# Fitting a nanobody to a polyhydroxyalkanoic acid system protein

A leucine lies between two aspartates on one strand of our target, a greasy side chain in charged company. The target is a polyhydroxyalkanoic acid system protein from Gammaproteobacteria, and the binder is a 120-residue nanobody. Every structure and binding verdict here is computed rather than measured.

Target sequence: MATINIARSHQLPLDEIKQQAEQLAQNLIRRIGGKYRWQGDTVHYTYSGVKARIDCGEGDILIDIKLNFLASVFRGTIEEEVRETLDKHLA

Starting nanobody: QVQLVETGGGLVQAGGSLRLSCAASGNISNIYRMGWFRQAPGKQRELVAAIRDDGIPIYADSVKGRFTISRDNTKGSVYLQMNSLKPEDTAVYYCAARWRPDGDGNSYYWGRGTQVTVSS

Predicted starting complex, target first:
Amino acid sequence: MATINIARSHQLPLDEIKQQAEQLAQNLIRRIGGKYRWQGDTVHYTYSGVKARIDCGEGDILIDIKLNFLASVFRGTIEEEVRETLDKHLA
Amino acid sequence: QVQLVETGGGLVQAGGSLRLSCAASGNISNIYRMGWFRQAPGKQRELVAAIRDDGIPIYADSVKGRFTISRDNTKGSVYLQMNSLKPEDTAVYYCAARWRPDGDGNSYYWGRGTQVTVSS
């Protein structure tokens, strides 16, 4: 099992960072598929062999992604999408 | 109801080490993540490190390899070992804790902060 752990600071209101988290999940769905759900301030994204948690907080956003062996081939694509989305909207 | 108390700050020369501690009071069984933020004069508060109740740490890029976060879930405590300190690490360091997101608790609880000063 492989993991991706990304953390970013932000100065956005909680509602706005939640919009970015939802946008990130939607971007992942567009690139590789899957679905997401909200649980409190956390987005749970799932796709075959991929599980992600996107925790929205006051001043941070924490992203934890677990990939099984077969899904590990998507690691680079997933990490690129996460970082690109965060850089574009949180830079 | 919840209080966070930081200890361990101080003055240290560049290259030195400090260990910060933070203890939570109140209902500690529902704390799902704890972490450290810092704020230097004239700058915005920034994340340093966070750790969830499963023990997985996450670090800001600027401190990876130098700082280590750890957590004692039974005491509701979080620790930050800071090695190879640099003058740019000078800031007030705040402990933060977040309760499980299943409710409407969308806010961190914050400590009062502890000053860390790194001299060249």

Numbering runs sequentially along each chain, with no antibody scheme. The leucine is the target's Leu62, flanked by Asp60 and Asp64. Each candidate mutates the running best, initially the starting nanobody, and is compared with it.

## 1. p.Arg33Gly

How does p.Arg33Gly, in CDR1, compare with the running best?

Prediction: It probably underperforms.

The nanobody's Arg33 forms a salt bridge with the target's Asp60 and rests against Leu62. Arginine suits this mixed surface, with a charged tip for the acid and a hydrocarbon stem for the leucine. Glycine offers neither, and the candidate has no reliable pose. Arg33 stays.

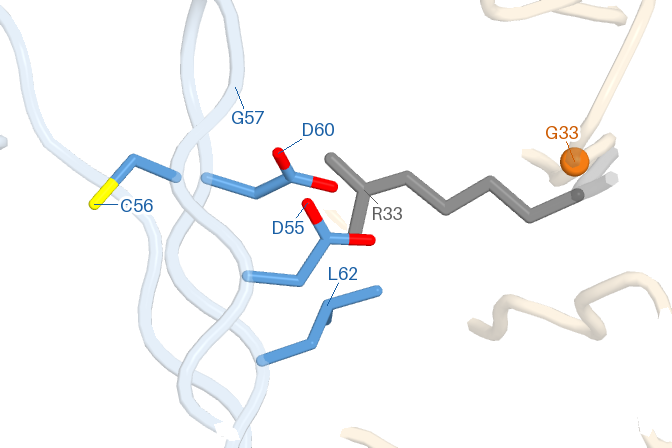
The p.Arg33Gly site beside the target's Asp55, Asp60 and Leu62, with the old side chain gray, the new one orange and target residues blue. Throughout, dashed lines are the polar contacts of just the one model drawn; some don't hold up in repeat predictions, and the text doesn't count them.

## 2. p.Arg52Gln

Is p.Arg52Gln, in CDR2, going to bind the target worse?

Prediction: Yes, worse.

Arg52 lies against the target's Arg53, an awkward meeting of like charges, but also makes a salt bridge to Asp64. Glutamine removes repulsion and attraction together, and the binder's placement becomes uncertain. The arginine seems to be worth more than it costs, and it is kept.

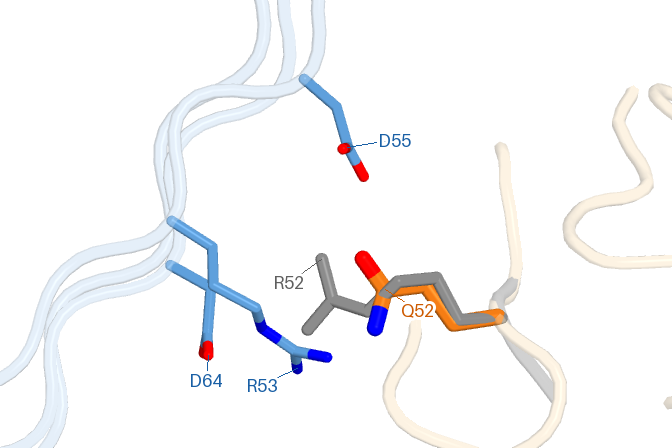
The p.Arg52Gln variant laid onto the earlier pose, near the target's Arg53, Asp55 and Asp64.

## 3. p.Ile56Val and p.Tyr108Leu

With p.Ile56Val in CDR2 and p.Tyr108Leu in CDR3, is binding tightened or loosened?

Prediction: Loosened, by the look of it.

Ile56 only grazes the target's Asn5 and Asp64. Tyr108 does more, covering Gly57 and Glu58 and hydrogen bonding to Asp60. The double mutant finds no convincing pose and is dropped. The tyrosine looks like the greater loss, but this candidate cannot separate the two.

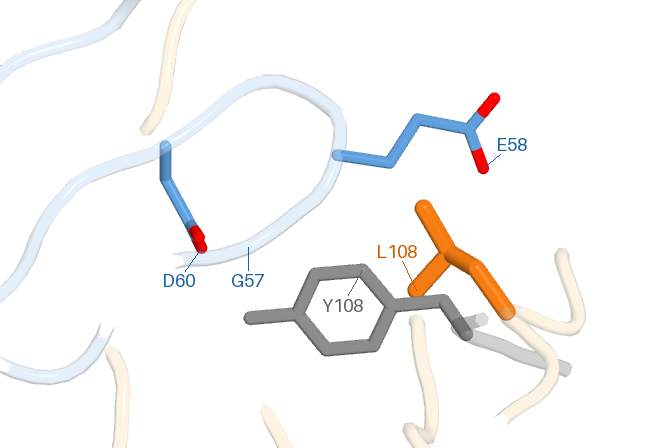
The p.Tyr108Leu site with the target's Gly57, Glu58 and Asp60.

## 4. p.Tyr32Ser and p.Arg98Leu

How do p.Tyr32Ser in CDR1 and p.Arg98Leu in CDR3 rate as a joint modification?

Prediction: Harmful, most likely.

Tyr32 leans on the target's Asp55 and hydrogen bonds to it. Arg98 contacts Asp41, forming a salt bridge, and donates a hydrogen bond to the backbone of Cys56. Serine has much less reach than tyrosine, while leucine has no charge or side-chain donor. No dependable complex emerges, and either mutation could be responsible. The pair is discarded.

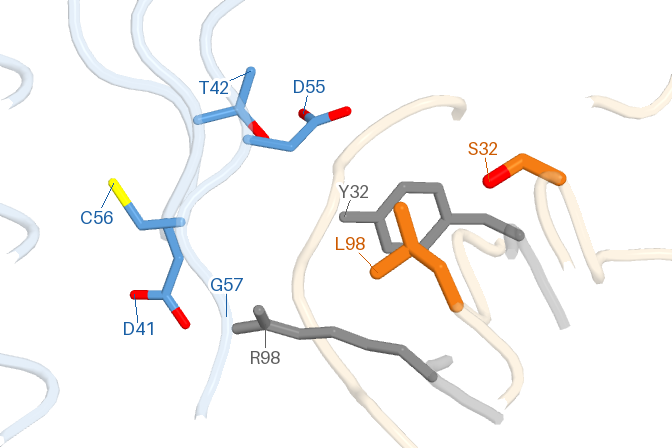
The p.Tyr32Ser and p.Arg98Leu sites with the target's Asp41, Asp55 and Cys56.

## 5. p.Ile58Val

Does p.Ile58Val, in CDR2, favor binding or disfavor it?

Prediction: Neither, it seems.

Ile58 sits on a hydrophobic patch formed by the target's Ala7 and Leu62. Valine is one carbon smaller and still reaches both, which may explain the tie. The running best keeps its isoleucine.

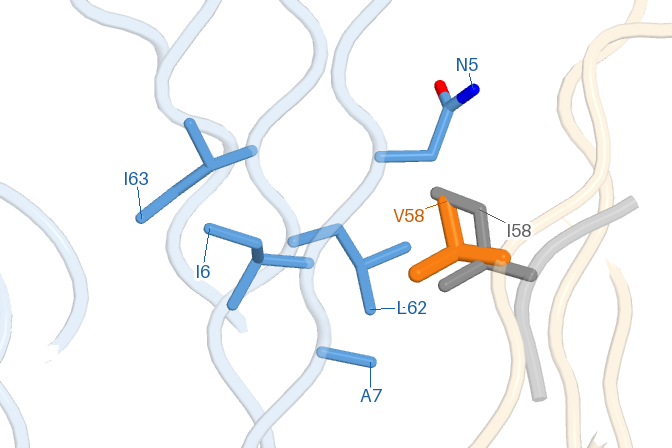
The p.Ile58Val site among the target's Asn5, Ala7 and Leu62.

## 6. p.Tyr108Leu

Would p.Tyr108Leu alone compromise the binder's hold?

Prediction: Yes, it likely would.

Even with Ile56 intact, the binder no longer settles into a trustworthy pose. This mutation is therefore enough to account for candidate 3, though the effect of Val56 remains unknown. Leucine presumably fails to replace both the flat ring over the target's Gly57 and Glu58 and the hydrogen bond to Asp60. Tyr108 stays.

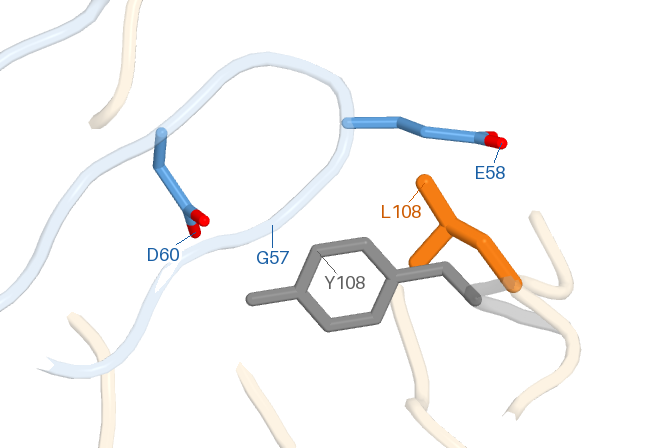
The single mutation p.Tyr108Leu beside the target's Gly57, Glu58 and Asp60.

## 7. p.Gly105Asp

How does p.Gly105Asp, in CDR3, measure up against the running best?

Prediction: It probably matches it.

Gly105 just brushes the target's Asp41. An aspartate could repel that acid, but it makes no lasting contact with the target, so the charge apparently stays out of the way. The mutation is not adopted.

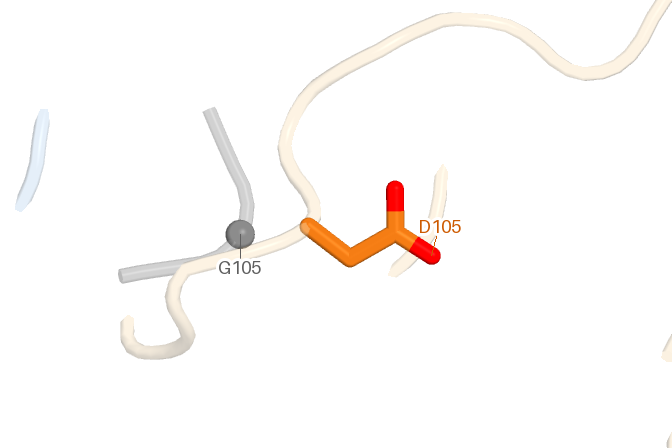
The p.Gly105Asp site, with no target residue near enough to draw.

## 8. p.Arg98Lys and p.Asn106Thr

Will a candidate with p.Arg98Lys and p.Asn106Thr, both in CDR3, bind worse?

Prediction: No, better.

Lys98 keeps the arginine's contacts with the target's Asp41 and the Cys56 backbone, and adds a salt bridge to Asp55. Its compact charged tip may fit well between the acids. Asn106 only skimmed Glu58, whereas Thr106, which carries a methyl group, lies against Leu14. The nanobody's framework residue Leu47 also picks up Ala7.

Both mutations bring plausible gains, so neither gets sole credit. Together they make the new running best.

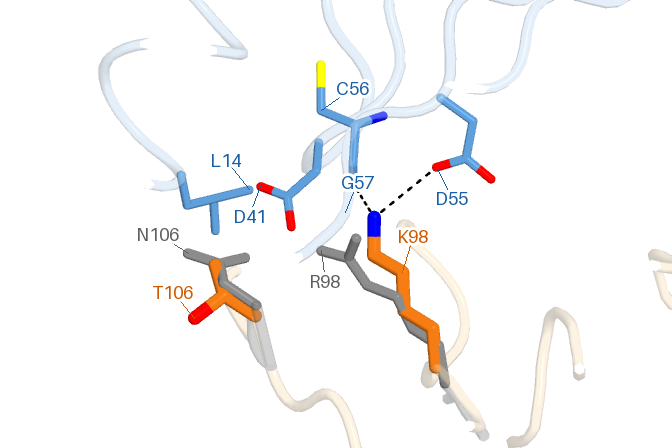
The p.Arg98Lys and p.Asn106Thr sites with the target's Leu14, Asp41, Asp55 and Cys56.

## 9. p.Arg33Tyr

Does p.Arg33Tyr tighten or loosen binding?

Prediction: It appears to loosen it a great deal.

In the running best, Arg33 now bridges to both Asp55 and Asp60 on the target while still touching Leu62. Tyrosine has bulk but no positive charge, and the model cannot place this candidate with confidence. Since glycine and tyrosine both fare worse, the position probably needs the charge and reach of arginine, which remains.

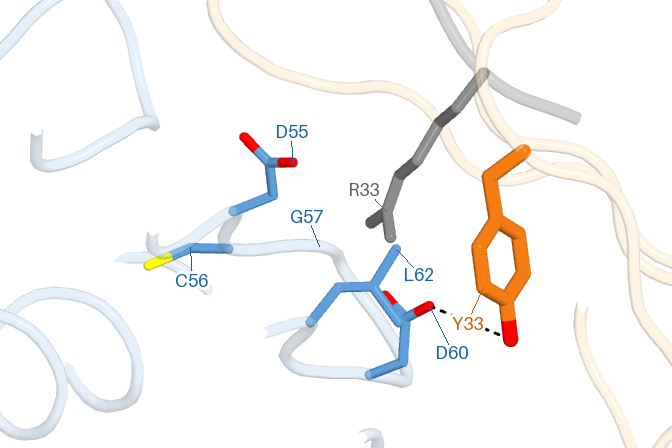
The p.Arg33Tyr site facing the target's Asp55, Asp60 and Leu62.

## 10. p.Asp102His

How does p.Asp102His, in CDR3, rate as a modification?

Prediction: Neutral, most likely.

Neither side chain engages the target consistently. Elsewhere, the binder's Leu47 loses the target's Ala7 and Ile58 loses Asn5, at no evident cost. The running best is unchanged.

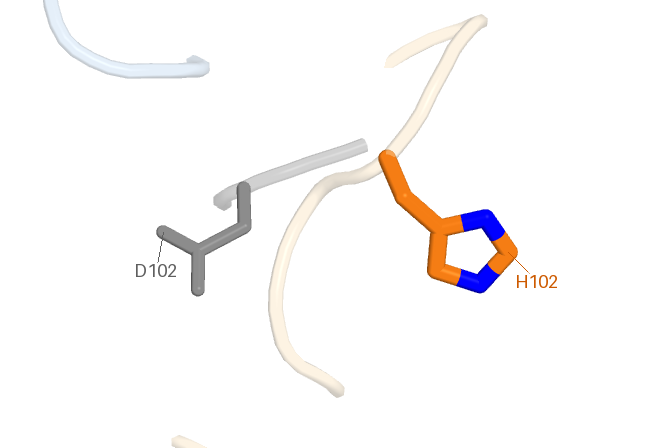
The p.Asp102His site, with the old binder laid onto the new pose and no target residue close enough to draw.

## 11. p.Tyr32Ser

On its own, does p.Tyr32Ser favor binding or disfavor it?

Prediction: It favors it.

By now Tyr32 merely rests on the target's Asp55, and serine makes no stable contact at all. Meanwhile, the binder's Thr106 gains a hydrogen bond to Asp41 as Lys98 loses its salt bridge there. These contacts do not clearly explain the gain, though removing the ring might give neighboring side chains room to settle.

Ser32 joins the running best. The result casts suspicion on Leu98 in candidate 4, with the caveat that the background has since changed.

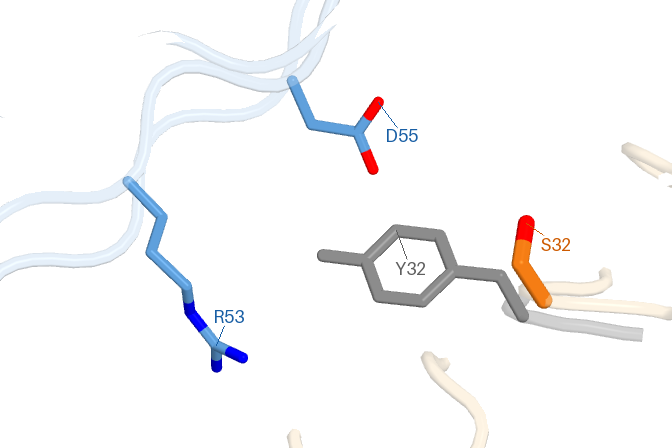
The p.Tyr32Ser site near the target's Arg53 and Asp55.

## 12. p.Tyr59Trp

Would p.Tyr59Trp, in CDR2, weaken the binder's grip?

Prediction: Yes, that is likely.

Both rings make only glancing contact with the target's Ala7. The losses come nearby, where the binder's Leu47 leaves Ala7, Ala50 leaves Leu62 and Ile58 leaves Asn5. The larger tryptophan may unsettle its neighbors while adding nothing itself. Tyr59 is retained.

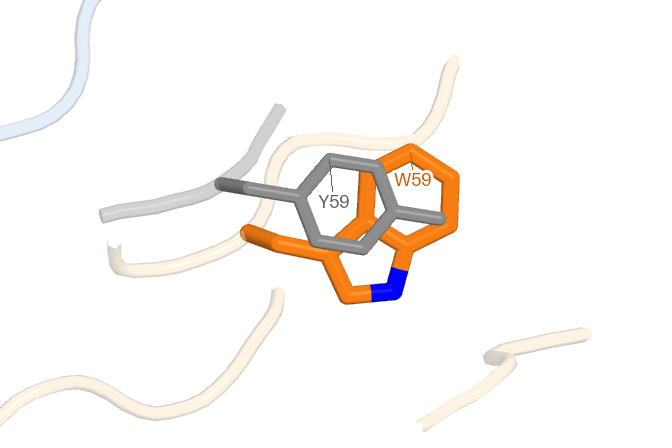
The p.Tyr59Trp site, with no target residue within drawing distance.

## 13. p.Ile58Phe

How does p.Ile58Phe fare against the running best?

Prediction: It probably outperforms it.

Ile58 currently touches the target's Asn5, Ile6, Ala7 and Leu62. Phenylalanine gives up Ile6 but extends to Ile63 and Asp64. A broad ring plausibly covers these neighboring strands better than either isoleucine or valine.

Elsewhere in the binder, Lys98 regains its salt bridge to Asp41, while Arg33 loses Asp55 and Leu47 loses Ala7. Phe58 is carried forward.

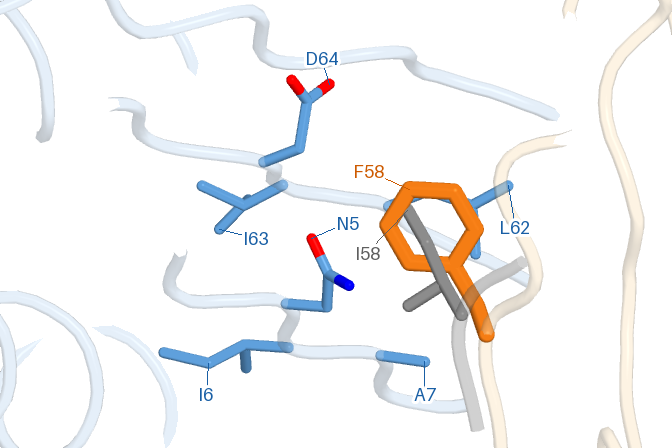
The p.Ile58Phe site over the target's Asn5, Ala7, Leu62, Ile63 and Asp64.

## 14. p.Pro57Gly

Is p.Pro57Gly, in CDR2, going to bind worse?

Prediction: No, about equally.

Trading rigid proline for flexible glycine can reshape a loop, but here both residues just skim the target's Asn5. The modelled interface seems indifferent to the swap, and Pro57 stays.

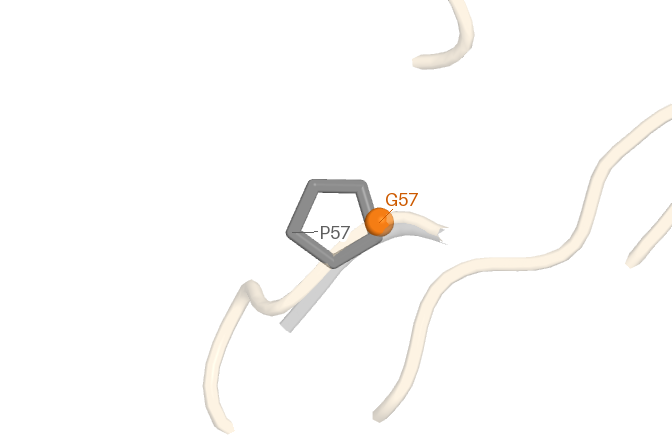
The p.Pro57Gly site, with no target residue close enough to show.

## 15. p.Ile56Leu

With p.Ile56Leu, is binding tightened or loosened?

Prediction: Seemingly neither.

Ile56 sits at the fringe of the target's Asn5, Asp64 and Lys66, whereas leucine makes firmer contact with Asp64. However, the binder's Arg52 ends up near the like-charged Lys66, and Leu47 stops resting on Ser9. These changes may cancel out. The isoleucine is kept.

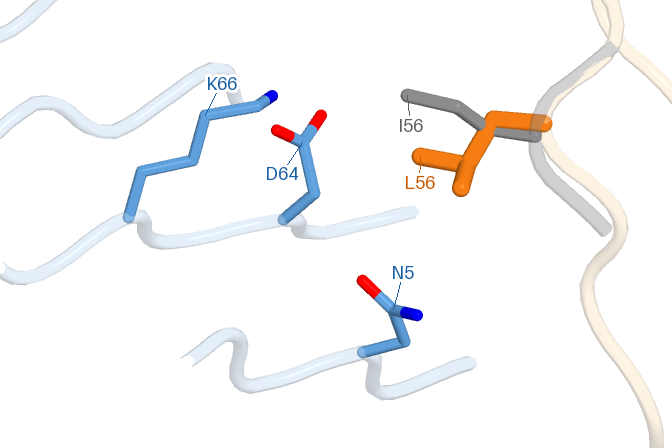
The p.Ile56Leu site beside the target's Asn5, Asp64 and Lys66.

## 16. p.Ser107Lys

How does p.Ser107Lys, in CDR3, rate as a modification?

Prediction: Beneficial, most likely.

Ser107 lightly touches the target's Glu58. Lysine might seem a natural partner for that acid, yet it forms no persistent contact. Instead, the binder's Arg33 recovers its salt bridge to Asp55, and Ile56 settles against Asp64. Salt bridges are lost between the binder's Asp61 and the target's Arg8, and between Lys98 and Asp41.

Extra positive charge near an acidic surface could help at a distance, but the contacts leave the cause open. This candidate becomes the running best.

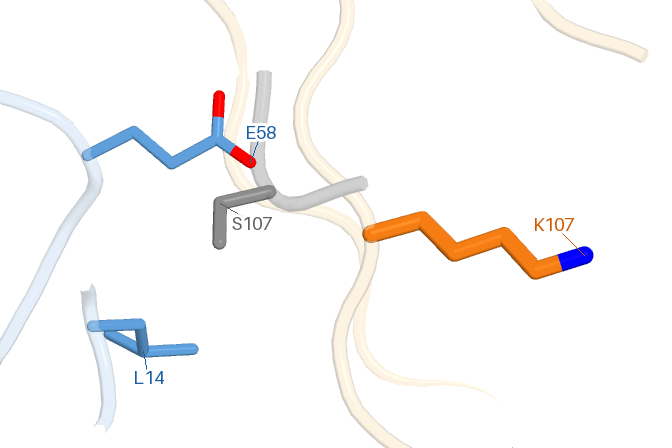
The p.Ser107Lys site with the target's Leu14 and Glu58.

## 17. p.Phe58Tyr

Does p.Phe58Tyr favor binding or disfavor it?

Prediction: It disfavors it.

Tyrosine keeps the ring's contacts with the target's Asn5, Ala7, Leu62 and Asp64, and adds a hydrogen bond to Asp64. It loses Ile63, however, and the binder's Ile56 comes away from Asp64. The new bond may not repay the disturbed packing or the cost of stripping water from the hydroxyl. Phe58 stays.

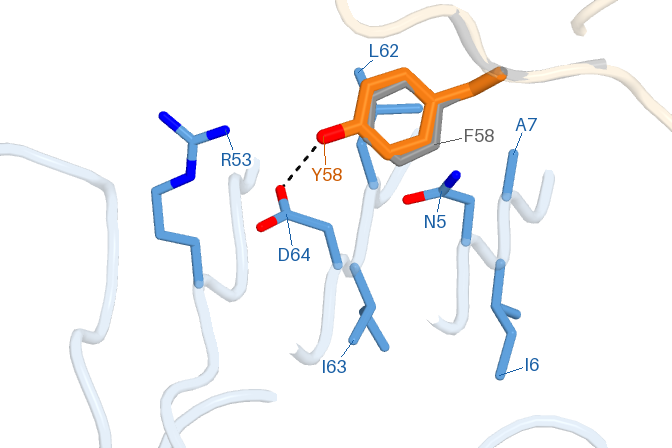
The p.Phe58Tyr site over the target's Ala7, Leu62, Ile63 and Asp64.

## What this target wants

The overall best is candidate 16, carrying p.Tyr32Ser, p.Ile58Phe, p.Arg98Lys, p.Asn106Thr and p.Ser107Lys. It is predicted to bind far better than the start, with a confidently modelled interface.

Final nanobody: QVQLVETGGGLVQAGGSLRLSCAASGNISNISRMGWFRQAPGKQRELVAAIRDDGIPFYADSVKGRFTISRDNTKGSVYLQMNSLKPEDTAVYYCAAKWRPDGDGTKYYWGRGTQVTVSS

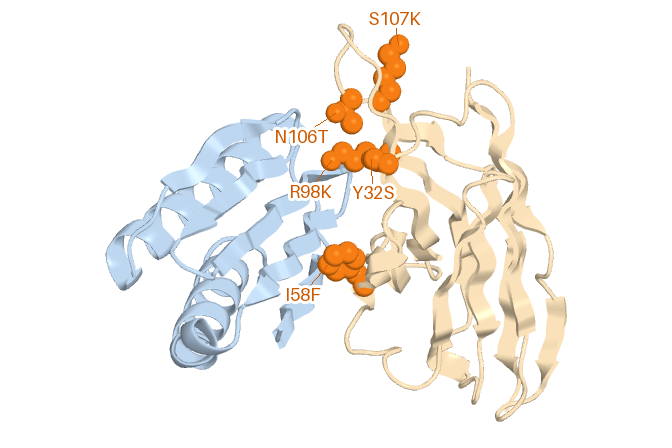
The whole final complex, with the target pale blue, the binder pale orange and side chains that differ from the start as orange spheres.

The predictions favor long, positive side chains facing the target's acids. In the final model, the binder's Arg33 pairs with Asp55 and Asp60, while Arg52 and Lys98 also bridge to Asp55. The binder's Asp54 pairs with the target's Arg53, perhaps easing its repulsion of Arg52.

They also favor two aromatic rings on the binder. Phenylalanine at 58 covers the patch around the target's Ala7 and Leu62. Tyrosine at 108 lies over Gly57 and Glu58, now hydrogen bonding to the Cys56 backbone. At the margins, the preferred design has a small serine at 32, a lysine at 107 and a threonine at 106 that hydrogen bonds to the target's Asp41.

The framework contributes too, although no candidate tests it. The binder's Phe37 rests on the target's Gly59 and Asp60, Arg45 and Leu47 make backbone hydrogen bonds to Gln11 and Ser9, and Trp110 hydrogen bonds to Glu58.

The predictions argue against removing the positive charge at binder positions 33, 52 and probably 98, replacing Tyr108 with leucine, enlarging Tyr59 to tryptophan, or adding a hydroxyl to Phe58.